Substitutions in a minibinder against a DUF1877 family protein

The target is a DUF1877 family protein with this sequence: MSLSVDVYVPLAEGGIEVLDVPPGSSDAAGRERWRTEVWGSEPVRSLGARFLPRLATEDLTVAPDEVADFIAECDLVRTHLARIAEHMRAEPETGPRQSPSQRADDVSRRLDNIVDAARRASDVGGGVIIW

The starting minibinder is: FSEGVSVEEFIEEVRALVALPEMRRRVREARSLRELRDKVQAEIQEGIRANGYTEEETIRVFRAFRKAYGPLVWEVKNE

Backbone model:
Amino acid sequence: MSLSVDVYVPLAEGGIEVLDVPPGSSDAAGRERWRTEVWGSEPVRSLGARFLPRLATEDLTVAPDEVADFIAECDLVRTHLARIAEHMRAEPETGPRQSPSQRADDVSRRLDNIVDAARRASDVGGGVIIW
Amino acid sequence: FSEGVSVEEFIEEVRALVALPEMRRRVREARSLRELRDKVQAEIQEGIRANGYTEEETIRVFRAFRKAYGPLVWEVKNE
């Protein structure tokens, strides 16, 4: 299993609608173990991140009025990928051992998907779910 | 889950599973919503394996699941 990022919109009658992932976009938000190794890791918490670390223990829901702060948090995390990669295990669940640079690149690609989803959420007045 | 059906038919079965009153009860009673989702997704994955769907079809199934399941969980949490 792995993490997915989705965009949702609140409905007037209550409840939410989870939107389709647009063609050409990815909803991949990382491997399941990244809940503690990346998003909820000590380097990320040390930056003062308040959203992503929630993934260590539960699914993340970002309300529409929190999306701008969430994007800022993702941008902050992006500037510290080297430290995050040093904290990650070099041995993946499958495949060959990864270098710190390869791990940072993997995280960067998933962070790109998350930020792209958050921008789509902002555009429609919706929120973000990672689960 | 049925075997030997198209991915489209399987997706409808997933939607029906999420729509069952039993699913709402499972969500309401779950001590860990993450663990419940993992269990349901494992059941779905077994059906995918039994039908031999492609990677692309598997992605379609789980996206359909999340689209149905997310609103249900949100409703239960906000009761």
């Amino acid at each position: 299993m792995s993490l997915s990022v989705d965009v949702y919109v609140p409905l007037a009658e209550g409840g939410i609608e989870v939107l389709d992932v647009p063609p050409g976009s990815s909803d991949a938000a990382g491997r399941e173990r990244w809940r503690t190794e990346v998003w909820g890791s000590e380097p990320v918490r040390s930056l003062g991140a308040r959203f992503l670390p929630r993934l260590a223990t539960e699914d993340l829901t970002v309300a529409p009025d929190e999306v701008a702060d969430f994007i800022a948090e993702c941008d902050l995390v992006r500037t510290h990928l080297a430290r995050i990669a040093e904290h990650m295990r070099a041995e993946p669940e499958t495949g060959p051992r990864q270098s710190p640079s390869q791990r940072a690149d993997d995280v960067s690609r998933r962070l790109d998907n998350i930020v792209d989803a958050a921008r789509r959420a902002s555009d429609v007045g919706g929120g973000v779910i990672i689960w | 889950f049925s075997e030997g059906v198209s991915v489209e038919e399987f997706i409808e079965e997933v939607r029906a599973l999420v729509a069952l009153p039993e699913m709402r009860r499972r969500v309401r009673e779950a001590r860990s919503l993450r663990e419940l989702r993992d269990k349901v997704q494992a059941e779905i994955q077994e059906g995918i394996r039994a039908n031999g769907y492609t990677e692309e079809e598997t992605i379609r199934v789980f996206r359909a699941f999340r689209k149905a399941y997310g609103p249900l969980v949100w409703e239960v949490k906000n009761e």

Every structure and every effect on binding described here comes from computation rather than experiment.

1. The first mutant is Asp38Gln, in helix 3 of the binder, where the aspartate sits close to the target's Glu32, another negative charge. The predicted interaction between the target and this variant benefits greatly. Gln38 hydrogen bonds to Glu32, and the binder's Tyr69 now rests against the target's Trp131. The neutral amide probably helps by turning a repulsive neighbor into a partner. This mutant becomes the running best.

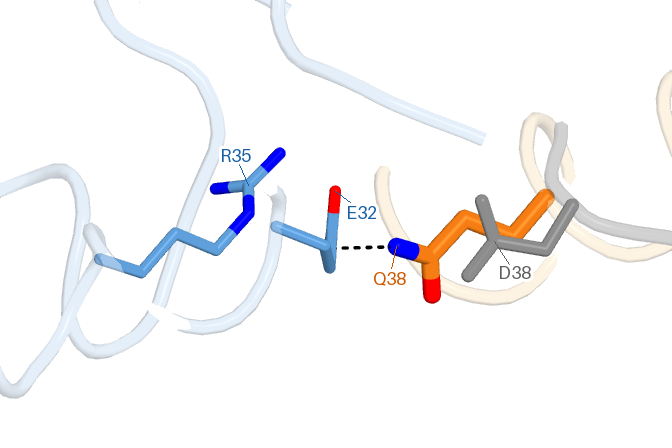
Asp38Gln near the target's Glu32 and Arg35, with the old side chain in gray, the new one in orange and target residues in blue. Each close-up shows one of several predicted models, with close polar atoms joined by dashes; some don't hold up in repeat predictions, and the text doesn't count them.

2. Arg63Tyr+Pro71Thr changes binder helix 4. Arg63 lies against the target's Val21 and forms a salt bridge with its Asp27, while Pro71 covers the target's Ile16 and Val18. When the pair is modeled, the complex is severely destabilized. No reliable binding arrangement emerges. Losing either the charge pair or the nonpolar fit could be responsible.

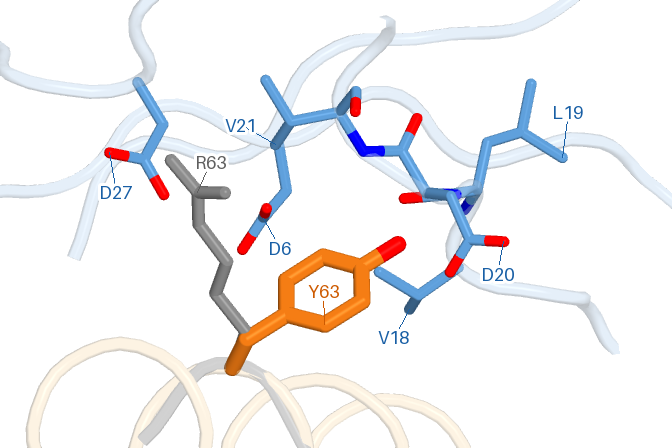
Arg63Tyr laid onto the earlier design's pose, with target residues including Asp20, Val21 and Asp27.

3. Gln38Phe+Arg63Trp puts aromatic rings in place of the binder's partners for target Glu32 and for target Val21 and Asp27. Where these substitutions are made, predicted affinity falls sharply. Phe38 leans on Glu32, and Trp63 keeps the Val21 contact while hydrogen bonding to Asp27. Both acids still have neighbors, but rings seem a poor exchange for an amide and a positive charge.

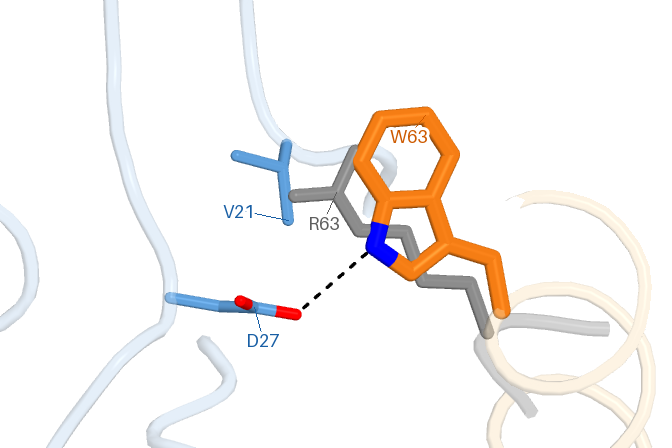
Arg63Trp beside the target's Val21 and Asp27.

4. Arg34Tyr+Arg66Asn replaces two binder arginines. Arg34, in helix 3, pairs with the target's Glu32 and touches its Glu58, Asp59 and like-charged Arg35. Arg66, in helix 4, bridges the target's Asp6 and Asp27, hydrogen bonds to its Ser4 and lies against its Trp131. The thing to know about this pair is that it greatly weakens the predicted interaction. Tyr34 hydrogen bonds to Glu32 and Asn66 to Asp6, but these neutral contacts, even with some added packing elsewhere, apparently cannot replace the salt bridges.

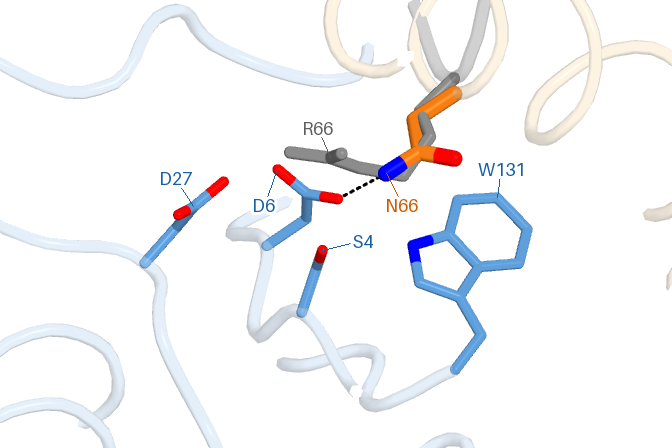
Arg66Asn among the target's Ser4, Asp6, Asp27 and Trp131.

5. Arg37Trp+Gln38Arg alters neighbors in binder helix 3. Arg37 forms a salt bridge with the target's Asp59 and contacts its Trp131, close to its positive Arg35, while Gln38 bonds to target Glu32. The computed interaction suffers badly, and the binder cannot be placed with confidence. An arginine facing Glu32 looks attractive, but it may also feel Arg35, and tryptophan offers Asp59 no charge.

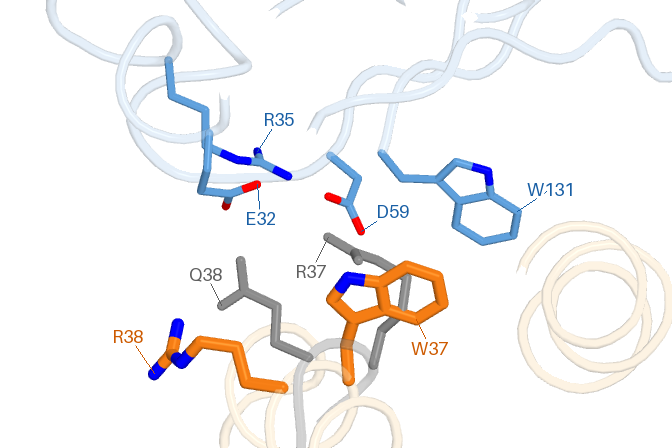
Arg37Trp+Gln38Arg with the target's Glu32, Arg35, Asp59 and Trp131.

6. Arg66Glu reverses the charge of the binder residue that spans the target's Asp6 and Asp27 and reaches its Ser4 and Trp131. When this is modeled, the complex is strongly destabilized, with no dependable pose. A carboxylate between two aspartates would likely be repelled just where arginine is attracted.

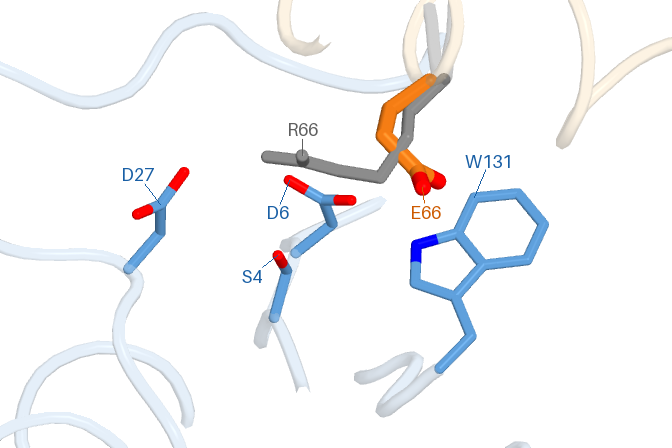
Arg66Glu laid onto the earlier design's pose, with the target's Ser4, Asp6, Asp27 and Trp131.

7. Arg63Lys+Arg66Leu changes both binder arginines that share the target's Asp27, keeping the charge at one and making the other nonpolar. With these substitutions, expected affinity drops steeply. The model leaves the binder's placement uncertain. Leucine cannot pair with an aspartate and lysine has fewer hydrogen bond donors than arginine, so either could contribute.

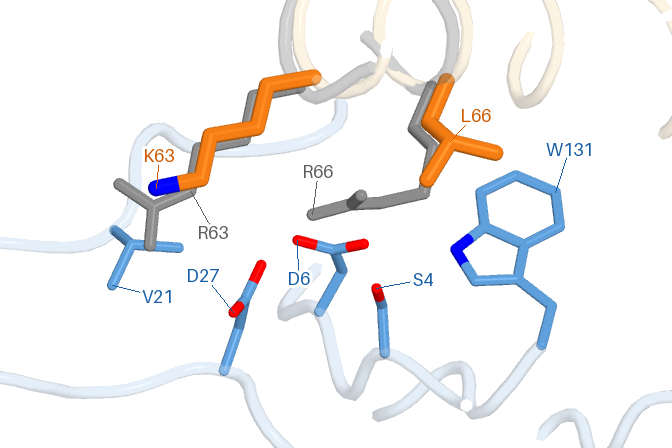
Arg63Lys+Arg66Leu with the target's Ser4, Asp6, Val21, Asp27 and Trp131.

8. Arg34Lys+Arg37Met makes a similar exchange in binder helix 3, where Arg34 pairs with target Glu32 and Arg37 with target Asp59. This combination is predicted to weaken the interaction a great deal, and it yields no trustworthy contacts to inspect. Methionine is long and flexible but uncharged, so losing the Asp59 bridge is a plausible cause, though the lysine may matter too.

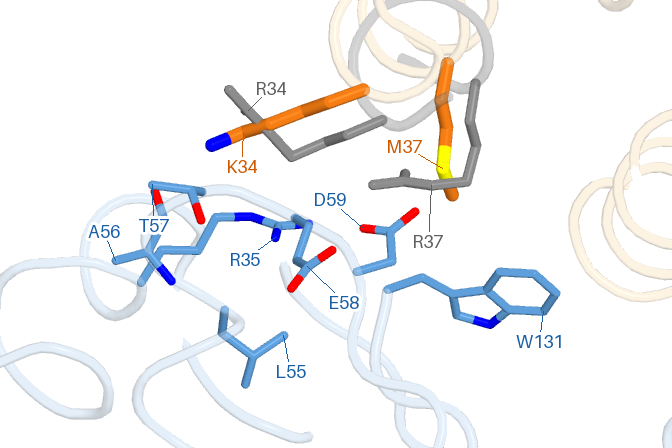
Arg34Lys+Arg37Met near target residues including Arg35, Glu58, Asp59 and Trp131.

9. Arg66Phe puts a ring where the binder's arginine lies on the target's Trp131 and bonds to its Ser4, Asp6 and Asp27. The modeled interaction suffers heavily, and no convincing complex forms. Phenylalanine could in principle suit the tryptophan, but it has nothing for the serine or the acids, which suggests that packing alone is insufficient here.

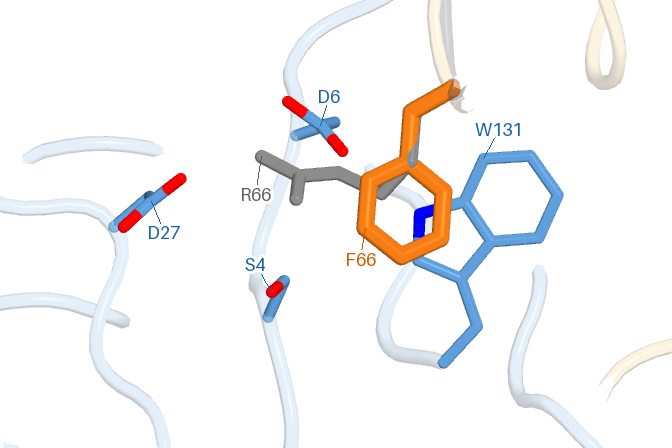
Arg66Phe and the target's Ser4, Asp6, Asp27 and Trp131.

10. Gly70Arg+Lys77Glu involves two lightly engaged positions in binder helix 4. Gly70 just grazes the target's Ile16, Val18 and Trp131, and Lys77 its Thr61. Once both are modeled, the complex is greatly destabilized. Yet Arg70 gains a salt bridge to target Asp6, a hydrogen bond to the backbone of target Ser4 and packing against target Val18, Ile129 and Trp131, while Glu77 has no lasting contact. These contacts do not explain the result.

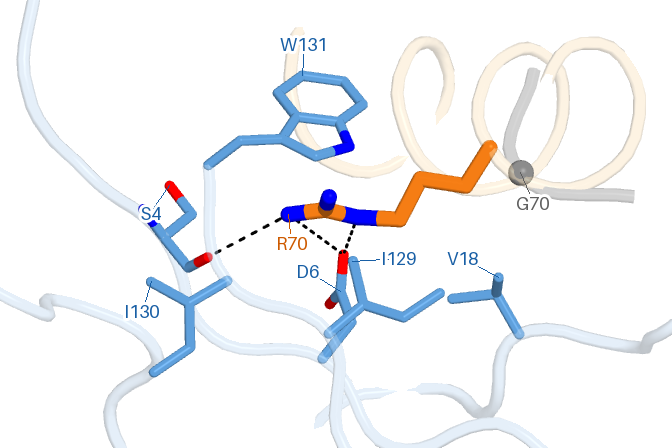
Gly70Arg with target residues including Ser4, Asp6, Val18, Ile129 and Trp131.

11. Gln38Met swaps the binder's hydrogen bond partner for target Glu32 for a nonpolar side chain of similar length. Where this substitution is made, predicted affinity declines. Met38 only brushes Glu32. Since methionine is also neutral, glutamine's value seems to include its hydrogen bond as well as relief from the original repulsion.

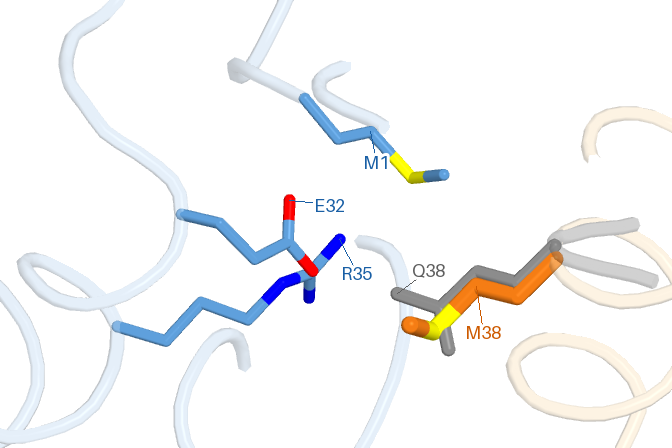
Gln38Met near the target's Met1, Glu32 and Arg35.

12. Trp74Asn shrinks the residue in binder helix 4 that covers the target's Gly15 and Ile16. The thing to know here is that the computed interaction is much weaker. The binder adopts a different pose, with Asn74 making only glancing contact with target Met1. The broad indole probably helps hold this end of the helix in place, which a small polar amide cannot do.

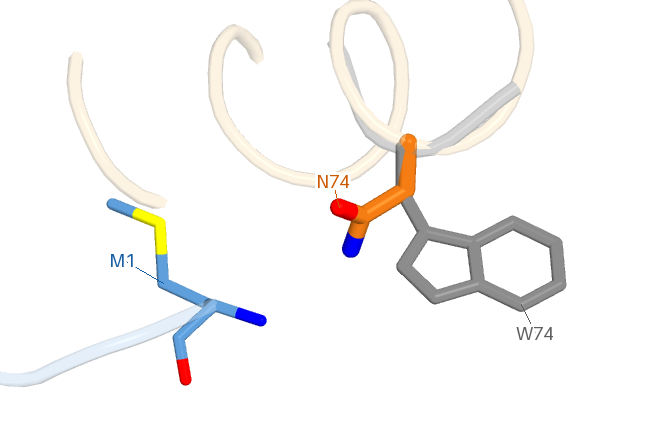
Trp74Asn and the target's Met1, with the old binder laid onto the new pose.

13. Phe62Ile changes a residue in binder helix 4 that has no consistent contact with the target. The predicted interaction suffers greatly. Ile62 makes no regular contact either, but the binder's Arg66 loses its salt bridges to target Asp6 and Asp27 and its packing against target Ser4. The effect looks indirect: phenylalanine may support the helix in the position that Arg66 needs.

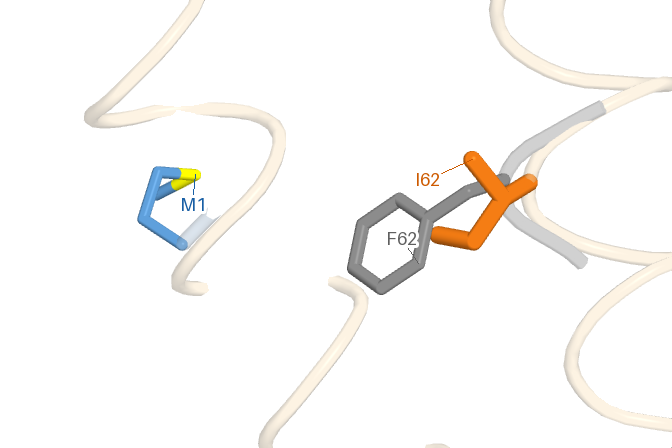
Phe62Ile shown with the target's Met1.

14. Arg37Val puts a short, branched side chain where the binder reaches the target's Asp59 and Trp131, near its Arg35. When it is modeled, the complex is severely destabilized and its geometry becomes uncertain. Any relief from the like charge is apparently outweighed by losing the salt bridge and packing, and valine's low helix propensity may add to the cost.

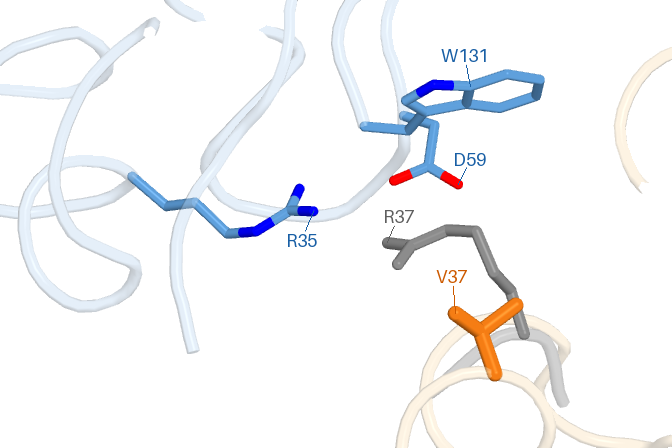
Arg37Val beside the target's Arg35, Asp59 and Trp131.

15. Arg34Ala+Gln45Met changes binder helix 3. Arg34 bridges to the target's Glu32 and lies against its Arg35, Glu58 and Asp59, whereas Gln45 has no persistent target contact. With this pair, predicted affinity climbs. Ala34 scarcely reaches Asp59, Met45 stays unengaged, and the binder's Pro71 loses its contact with target Val18. Removing a positive charge beside Arg35 may be worth more than the lost bridge, and both new residues favor helices, but neither can be credited alone. This mutant becomes the running best.

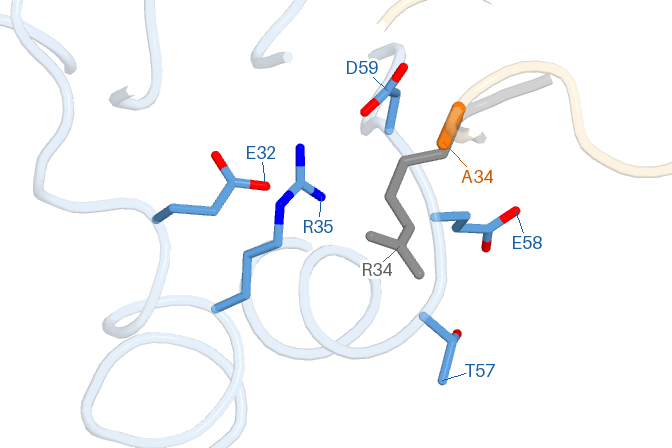
Arg34Ala with the target's Glu32, Arg35, Thr57, Glu58 and Asp59.

16. Arg37Gly, made in that new background, removes the binder side chain that meets the target's Asp59 and Trp131. This substitution is predicted to weaken the interaction. Gly37 holds no stable contact. The binder's Ala34 and Gln38 settle against target Glu58 and Glu32 respectively, while its Lys67 stops packing against target Asp20. The rearrangement seems insufficient to make up for the arginine.

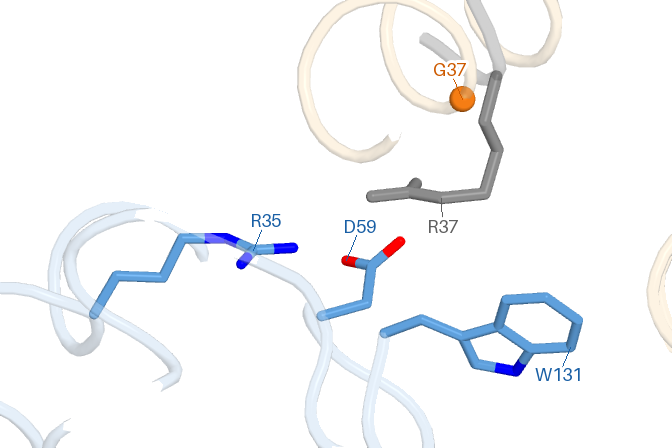
Arg37Gly near the target's Arg35, Asp59 and Trp131.

17. Arg37Tyr+Tyr69Phe changes two binder residues that touch the target's Trp131, the first also pairing with its Asp59. The computed interaction suffers severely, leaving no credible pose. Phenylalanine keeps the ring at 69, so the missing charge at 37 is the likelier cause given the single mutants there, although the lost hydroxyl is not tested separately.

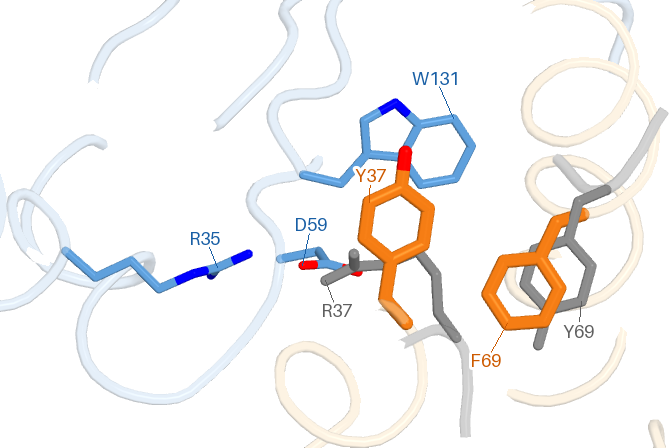
Arg37Tyr+Tyr69Phe with the target's Arg35, Asp59 and Trp131.

18. Arg63Lys, now on its own, keeps a positive charge where the binder meets the target's Val21 and Asp27. When it is modeled, the complex is strongly destabilized. Lys63 only skims both residues, and the binder's Lys67 loses its packing against target Asp20. Charge alone appears inadequate, with arginine's longer reach and flat guanidinium group probably needed as well.

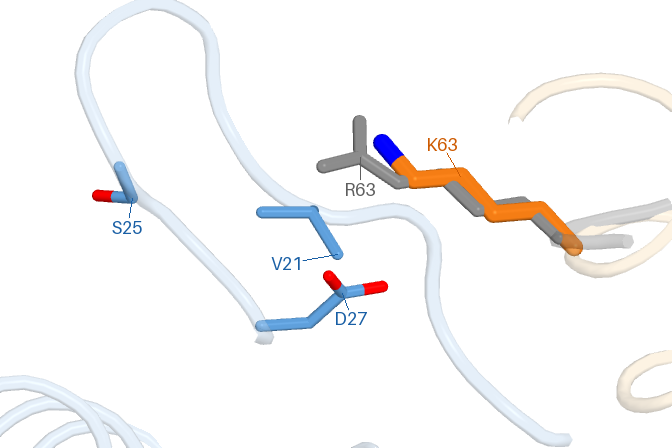
Arg63Lys beside the target's Val21, Ser25 and Asp27.

The best design overall is mutant 15, which carries Arg34Ala+Asp38Gln+Gln45Met. It ranks far above the start, and its interface is predicted with confidence. Its sequence is: FSEGVSVEEFIEEVRALVALPEMRRRVREARSLAELRQKVQAEIMEGIRANGYTEEETIRVFRAFRKAYGPLVWEVKNE

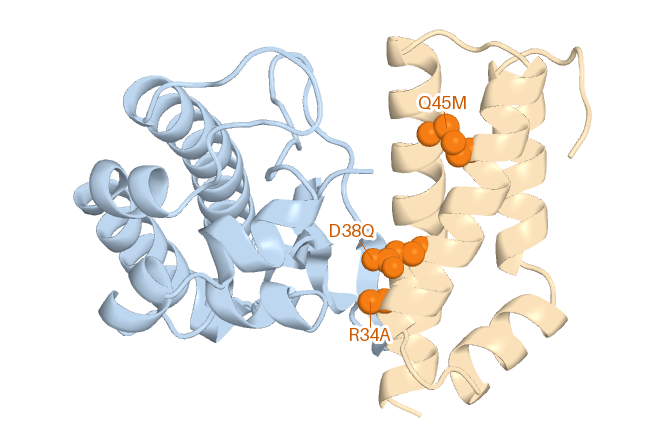
The whole final complex, with the target in pale blue, the binder in pale orange and side chains that differ from the start as orange spheres.

The predictions favor a binder that meets this target's acids with long, positive side chains that also pack against nearby residues. On helix 4, Arg66 spans target Asp6 and Asp27 while touching Ser4 and Trp131, Arg63 engages target Asp27 and Val21, and Lys67, never varied, pairs with target Asp20. On helix 3, Arg37 links target Asp59 and Trp131. Near the target's mixed charges at Glu32 and Arg35, neutral residues fare best: a hydrogen bonding glutamine at 38, and alanine at 34, tested only alongside Met45.

Around these, the predictions favor nonpolar cover, with binder Trp74 on target Tyr8, Gly15 and Ile16, binder Pro71 on target Ile16, and binder Tyr69 on target Trp131. The binder's Phe62 is worth keeping as a likely support. The models argue against an acid at 38 or 66, a small polar residue at 74, and every tested replacement of the arginines at 37, 63 and 66, even lysine at 63. They also disfavor Gly70Arg+Lys77Glu, whose added contacts do not bring stronger predicted binding.